The target is a B12-binding domain-containing protein from Actinomycetes, possibly just one domain of it. The site is a mostly helical surface with adjoining loops, and the binder is a 119-residue nanobody. Every structure and outcome here is a computed prediction, with no measurement behind it.

Target sequence: MTSVEIFEDLGRRDAFGPLVSRARKFLVSSVPSDSHMWNLVALQIFLEEMGHEVVNLGACVPTELLLRRCHAERPDCVVISSVNGHGHIDGARLITALRADPGLARLNVVIGGKLGVEGEANSQFEQELLELGFDAVFHVGAGDSAHAIESFRRYISSHVEQVT

Starting nanobody: QVQLVESGGGLVQAGGSLRLSCAASGSISDVKAMGWYRQAPGKQRELVATIGSDGFILYADSVKGRFTISRDNAKNTVYLQMNSLKPEDTAVYYCRHNVYDDYGNYAYWGQGTQVTVSS

In silico complex, binder last:
Amino acid sequence: MTSVEIFEDLGRRDAFGPLVSRARKFLVSSVPSDSHMWNLVALQIFLEEMGHEVVNLGACVPTELLLRRCHAERPDCVVISSVNGHGHIDGARLITALRADPGLARLNVVIGGKLGVEGEANSQFEQELLELGFDAVFHVGAGDSAHAIESFRRYISSHVEQVT
Amino acid sequence: QVQLVESGGGLVQAGGSLRLSCAASGSISDVKAMGWYRQAPGKQRELVATIGSDGFILYADSVKGRFTISRDNAKNTVYLQMNSLKPEDTAVYYCRHNVYDDYGNYAYWGQGTQVTVSS
């Protein structure tokens, strides 16, 4: 065995490296009425930089397709994005359909972004979405995106990465 | 230990009405949304209606204008008034109480009550 072959064997620490690391699988999607893609790509990059696997379904995902992909992919967490201001109503329809499925009753599902348009009671919408079955809500107000992203990161560490 | 108990189901002719009620048999802290779901034979369980603690209401499209959900917070009881019933409303109706607290999101489900709508 040459020194290069020994180095390549040592470089295979991946077989031993994730002994305690628990890369998690995230499914990232938008509410059905939202066509914005750039925030989904940013979320994917953010989660991949944390060491996680990401399935990005893209924008404008119908609820029934999302549910089928949850069964097929069996993610550790589903992240729903809304930046178009319809996150409250579309989120409510999405989560009530998801929680009606017994196979998805315990799935970790969160929503973030802009839940309503300017001037609407976004904190009330956050409470209503939690009541309907989201595990967490990361509302973005004016100038708030950094705070919401940090809150999301803390949530992942405490509620998603703790599963072995 | 808490159980949800549904009542008010039964057999009714098309065009008729039924009123479902659901109460907890014990104490549930921090009940948030209350709702009704249904499952017809060979079908998946689906939302019928849900009502939040602030009065926010969501109906399935198939029941809008015919069904009315309401709640009594003092009794932790949810009601479903079902008018203009159709044979396709035949299903087992399940009550759900959602709790969201520091420990996460939990749901309690009832055992179900049969609603049968004959032509």

Numbering runs sequentially along each chain and follows no antibody scheme. The site includes one helical stretch from target H88 to A100 and another from Q124 to L132, which leads into a loop at G133 to D135. Initially, the nanobody's framework rests on the first stretch, CDR2 spans both, CDR1 meets target E131, and CDR3 lies where the second stretch becomes loop. Each variant is built on and compared with the template, meaning the best design so far.

Predicted binding by the V31→K variant far surpasses that of the template. In CDR1, V31 has no consistent contact with the target, whereas lysine grazes target Q127 and E131. Binder K32 meanwhile stops packing against E131. A positive charge near that glutamate may help, though such light contacts hardly explain so large a gain. K31 is carried forward.

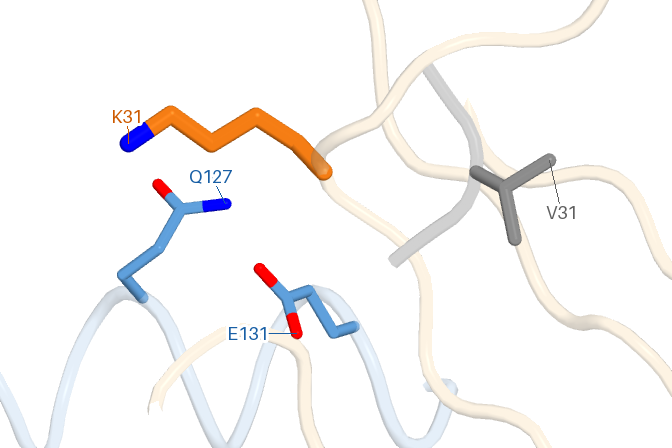
V31→K beside target Q127 and E131, with the old binder laid onto the new pose, the old side chain gray, the new one orange and target residues blue. Throughout, dashed lines are the polar contacts of just the one model drawn; only those that persist from model to model count as bonds in the text.

The F56→L variant looks, in prediction, like a much worse binder than the template. F56 in CDR2 bridges the helical stretches, lying against target H88, I89, A92, E128 and L132. With leucine, the complex cannot be modelled reliably. Leucine is also hydrophobic, so the ring's breadth and flatness probably matter. F56 stays.

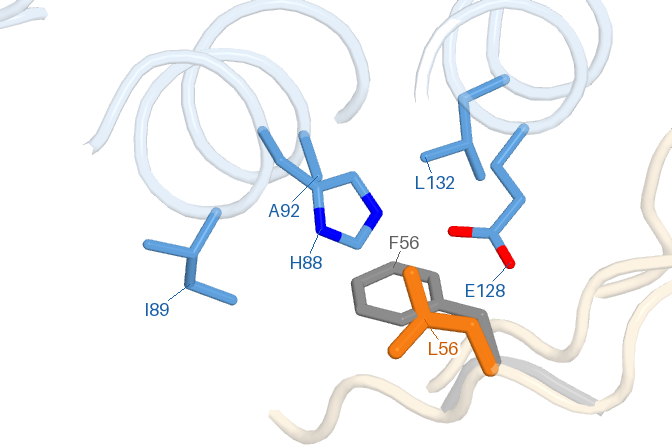
F56→L laid onto the template's pose, with target H88, I89, A92, E128 and L132.

Bottom line on N98→Y: much poorer predicted binding. N98 in CDR3 rests against target E131 and hydrogen-bonds to its backbone, while the tyrosine variant has no dependable placement. Bonding to a backbone demands the right reach and angle, which a bulky ring is unlikely to reproduce. The template is unchanged.

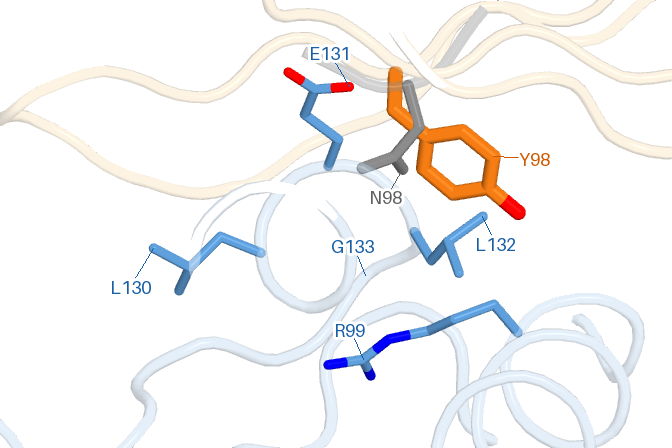
N98→Y laid onto the template's pose, with target R99 and L130 to G133.

With the template as the baseline, N98→S sharply lowers expected affinity. No trustworthy pose emerges, so serine's contacts are unknown. It can form hydrogen bonds, but may be too short to reach the backbone of target E131 as asparagine does. Excess bulk is evidently not the only concern here, and N98 remains.

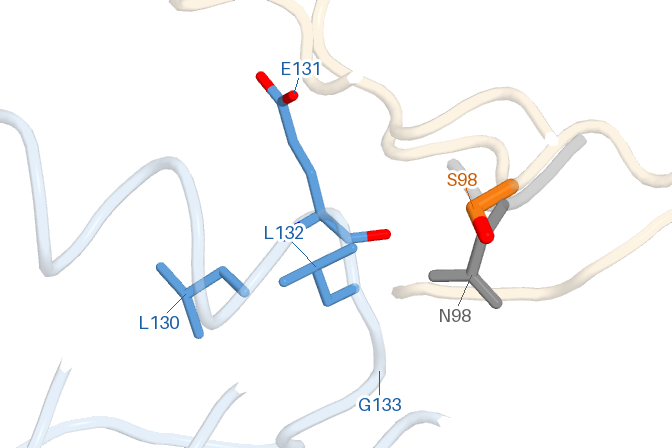
N98→S laid onto the template's pose, with target L130 to G133.

Modelled binding under F56→V is severely impaired, and the nanobody's position becomes uncertain. Short, branched valine presumably cannot cover the ground between target I89 and L132. Together with leucine, it suggests that hydrophobicity alone is insufficient at this position. The template keeps its phenylalanine.

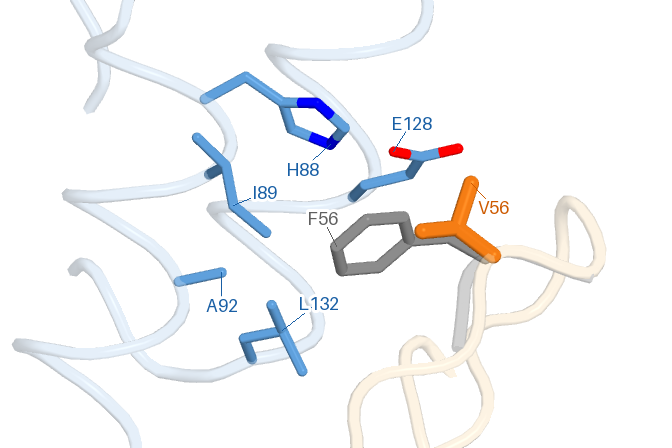
F56→V laid onto the template's pose, with target H88, I89, A92, E128 and L132.

Applied to the template, K32→S is predicted to favor binding. This CDR1 residue only brushes target E131, both before and after, but framework R45 gains a hydrogen bond to the backbone of target A100. Removing a long, charged side chain that contributes little contact may let the nanobody settle better. S32 joins K31 in the template.

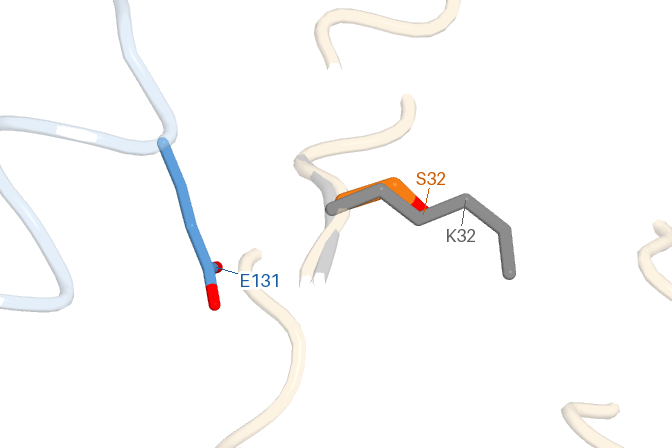
K32→S beside target E131.

Computed binding by the N98→G variant trails far behind that of the template, and no convincing pose is found. Glycine has no side chain to replace asparagine's packing and hydrogen bond at target E131, and its flexibility may also loosen CDR3. The mutation is dropped.

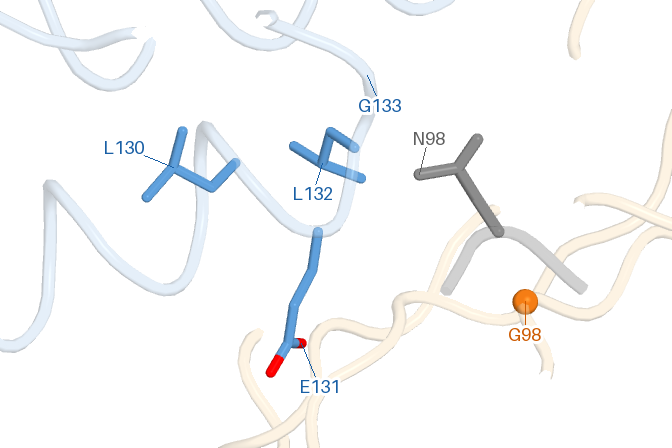
N98→G laid onto the template's pose, with target L130 to G133.

The V99→E variant looks like a better binder than the template in the prediction. Neither side chain at this CDR3 position keeps contact with the target, yet hydrogen bonds appear elsewhere. The backbone of binder S32 bonds to target E131, while binder Y37 and R96 bond to the backbones of target T96 and L132, respectively. The benefit therefore seems indirect, perhaps through the shape or charge balance of the loop. E99 is carried forward.

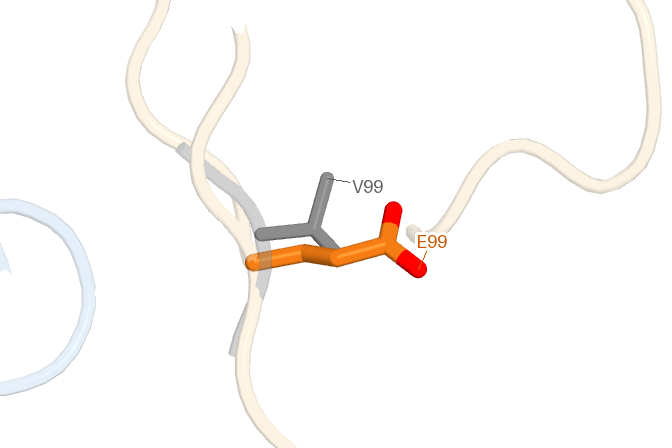
V99→E, with no target residue close enough to be drawn.

Bottom line on N98→A: predicted binding is far poorer, with no reliable pose. Alanine's methyl group cannot supply the hydrogen bond to the backbone of target E131. Since alanine is less flexible than glycine and also fares badly, loss of the well-placed amide is the simplest reading of the results at this position. N98 is retained.

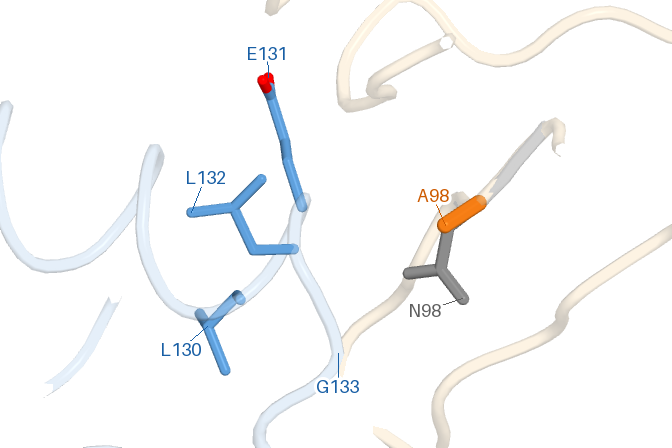
N98→A laid onto the template's pose, with target L130 to G133.

Against the template, L58→T greatly lowers computed affinity. L58 in CDR2 leans on target A92 and R93, whereas the threonine variant cannot be placed with confidence. Alanine and the carbon stem of arginine offer a nonpolar surface, which a shorter, more polar residue probably covers poorly. Leucine stays.

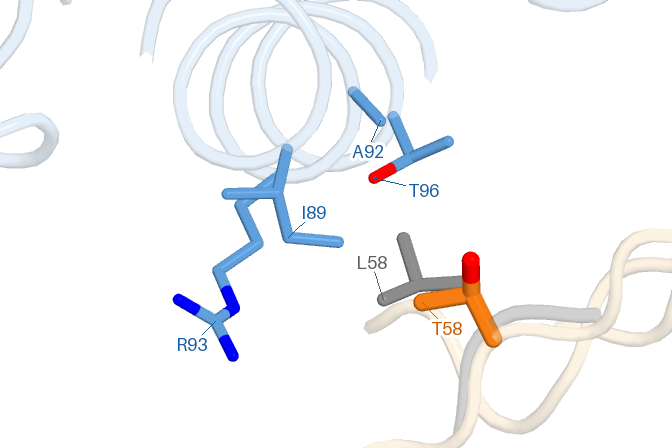
L58→T laid onto the template's pose, with target I89, A92, R93 and T96.

Binding under K31→R is predicted to be roughly preserved. Like lysine, arginine makes only glancing contact with target E131. This fits the idea that a long, positively charged residue suits this CDR1 position without needing a precise fit. The template keeps K31.

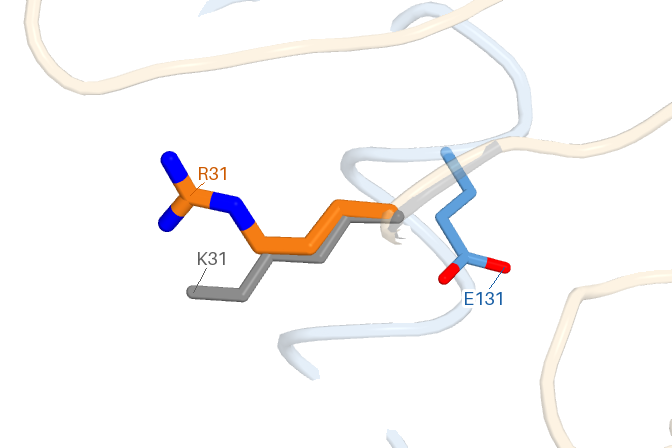
K31→R beside target E131.

Applied to the template, N105→Y disfavors modelled binding. N105 in CDR3 hydrogen-bonds to the backbones of target L130 and F134 and rests on G133. Tyrosine keeps the G133 contact, but trades those bonds for ones to target R99, which it also lies against, and the backbone of target A105. Binder R96 switches from packing against target R99 to bonding with its backbone, and framework Y37 and R45 lose their bonds to target T96 and A100. The new interactions apparently do not repay the losses, and N105 remains.

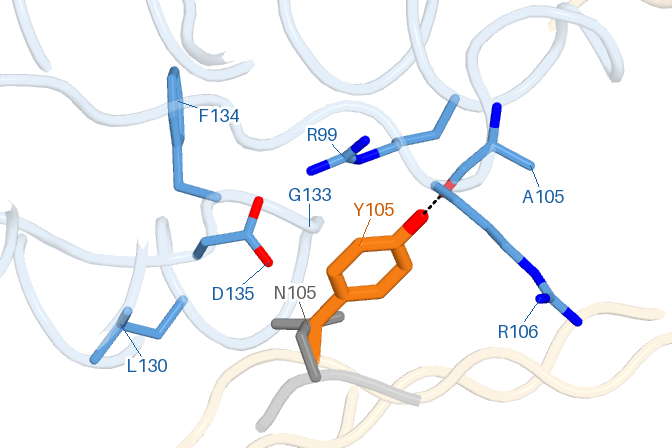
N105→Y among target R99, A105, R106, L130 and G133 to D135.

Expected binding by the Y100→Q variant falls far short of the template's. In CDR3, tyrosine lies across target Q127, L130 and E131, while glutamine retains only L130. The pose shifts, and binder S32, Y37 and R45 lose their hydrogen bonds to the target. The broad ring may thus help hold the whole nanobody in position. Y100 is kept.

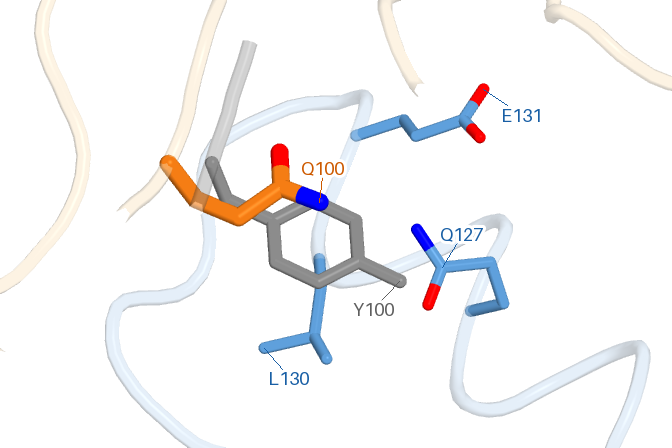
Y100→Q beside target Q127, L130 and E131.

As modelled, the G52→A variant looks like neither a better nor a worse binder than the template. This CDR2 glycine skims target E131, and alanine skims E128 as well. Binder S32 loses its backbone bond to E131, and binder N98 its packing there. The added methyl seems tolerated without net benefit, so G52 stays.

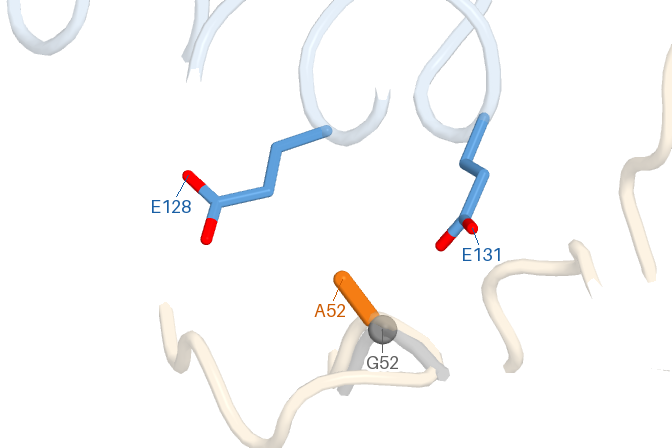
G52→A beside target E128 and E131.

Bottom line on S32→R: much weaker predicted binding. The bond from this residue's backbone to target E131 gives way to a faint contact. Binder N105 gains hydrogen bonds with target G133 and D135, and binder Y106 packs against target R106. However, binder R45 and S53 lose their bonds to target A100 and Q127, and binder D54 no longer rests on target E128. Since serine also outperforms lysine, a long positive side chain here probably disturbs the nanobody's seating. The mutation is discarded.

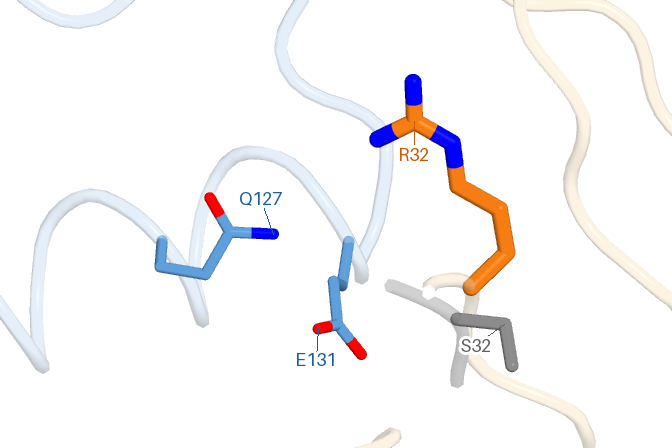
S32→R beside target Q127 and E131.

The best design overall is V31→K + K32→S + V99→E, which has a confidently modelled interface and is predicted to bind far better than the starting nanobody.

Final sequence: QVQLVESGGGLVQAGGSLRLSCAASGSISDKSAMGWYRQAPGKQRELVATIGSDGFILYADSVKGRFTISRDNAKNTVYLQMNSLKPEDTAVYYCRHNEYDDYGNYAYWGQGTQVTVSS

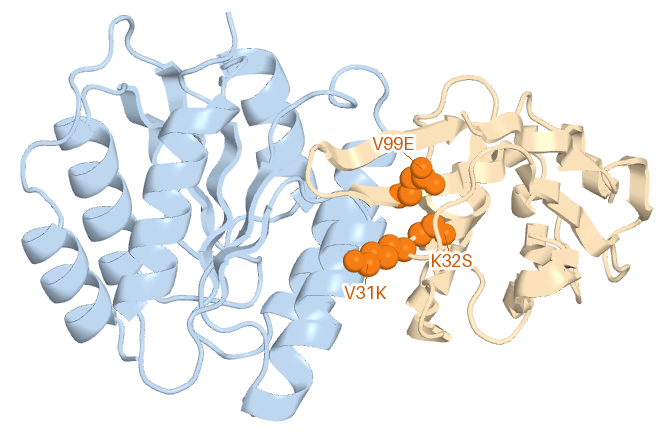
The final complex, with the target pale blue, the binder pale orange and the side chains from V31→K + K32→S + V99→E as orange spheres.

The predictions favor a binder that covers this target's helices with large side chains and meets its exposed backbone with short amides. Packing calls for aromatic F56 between the helical stretches, hydrophobic L58 on target A92 and R93, and aromatic Y100 across target Q127, L130 and E131. Binder N98 supplies the bond to the backbone of target E131, and N105 those to target L130 and F134. Around this core, the preferred binder residues are lysine or arginine at 31, a small serine at 32 and glutamate at 99, even though that glutamate makes no lasting target contact. The predictions argue against shrinking binder positions 56, 58 or 100, replacing N98, putting tyrosine at 105, or placing a long positive side chain at 32.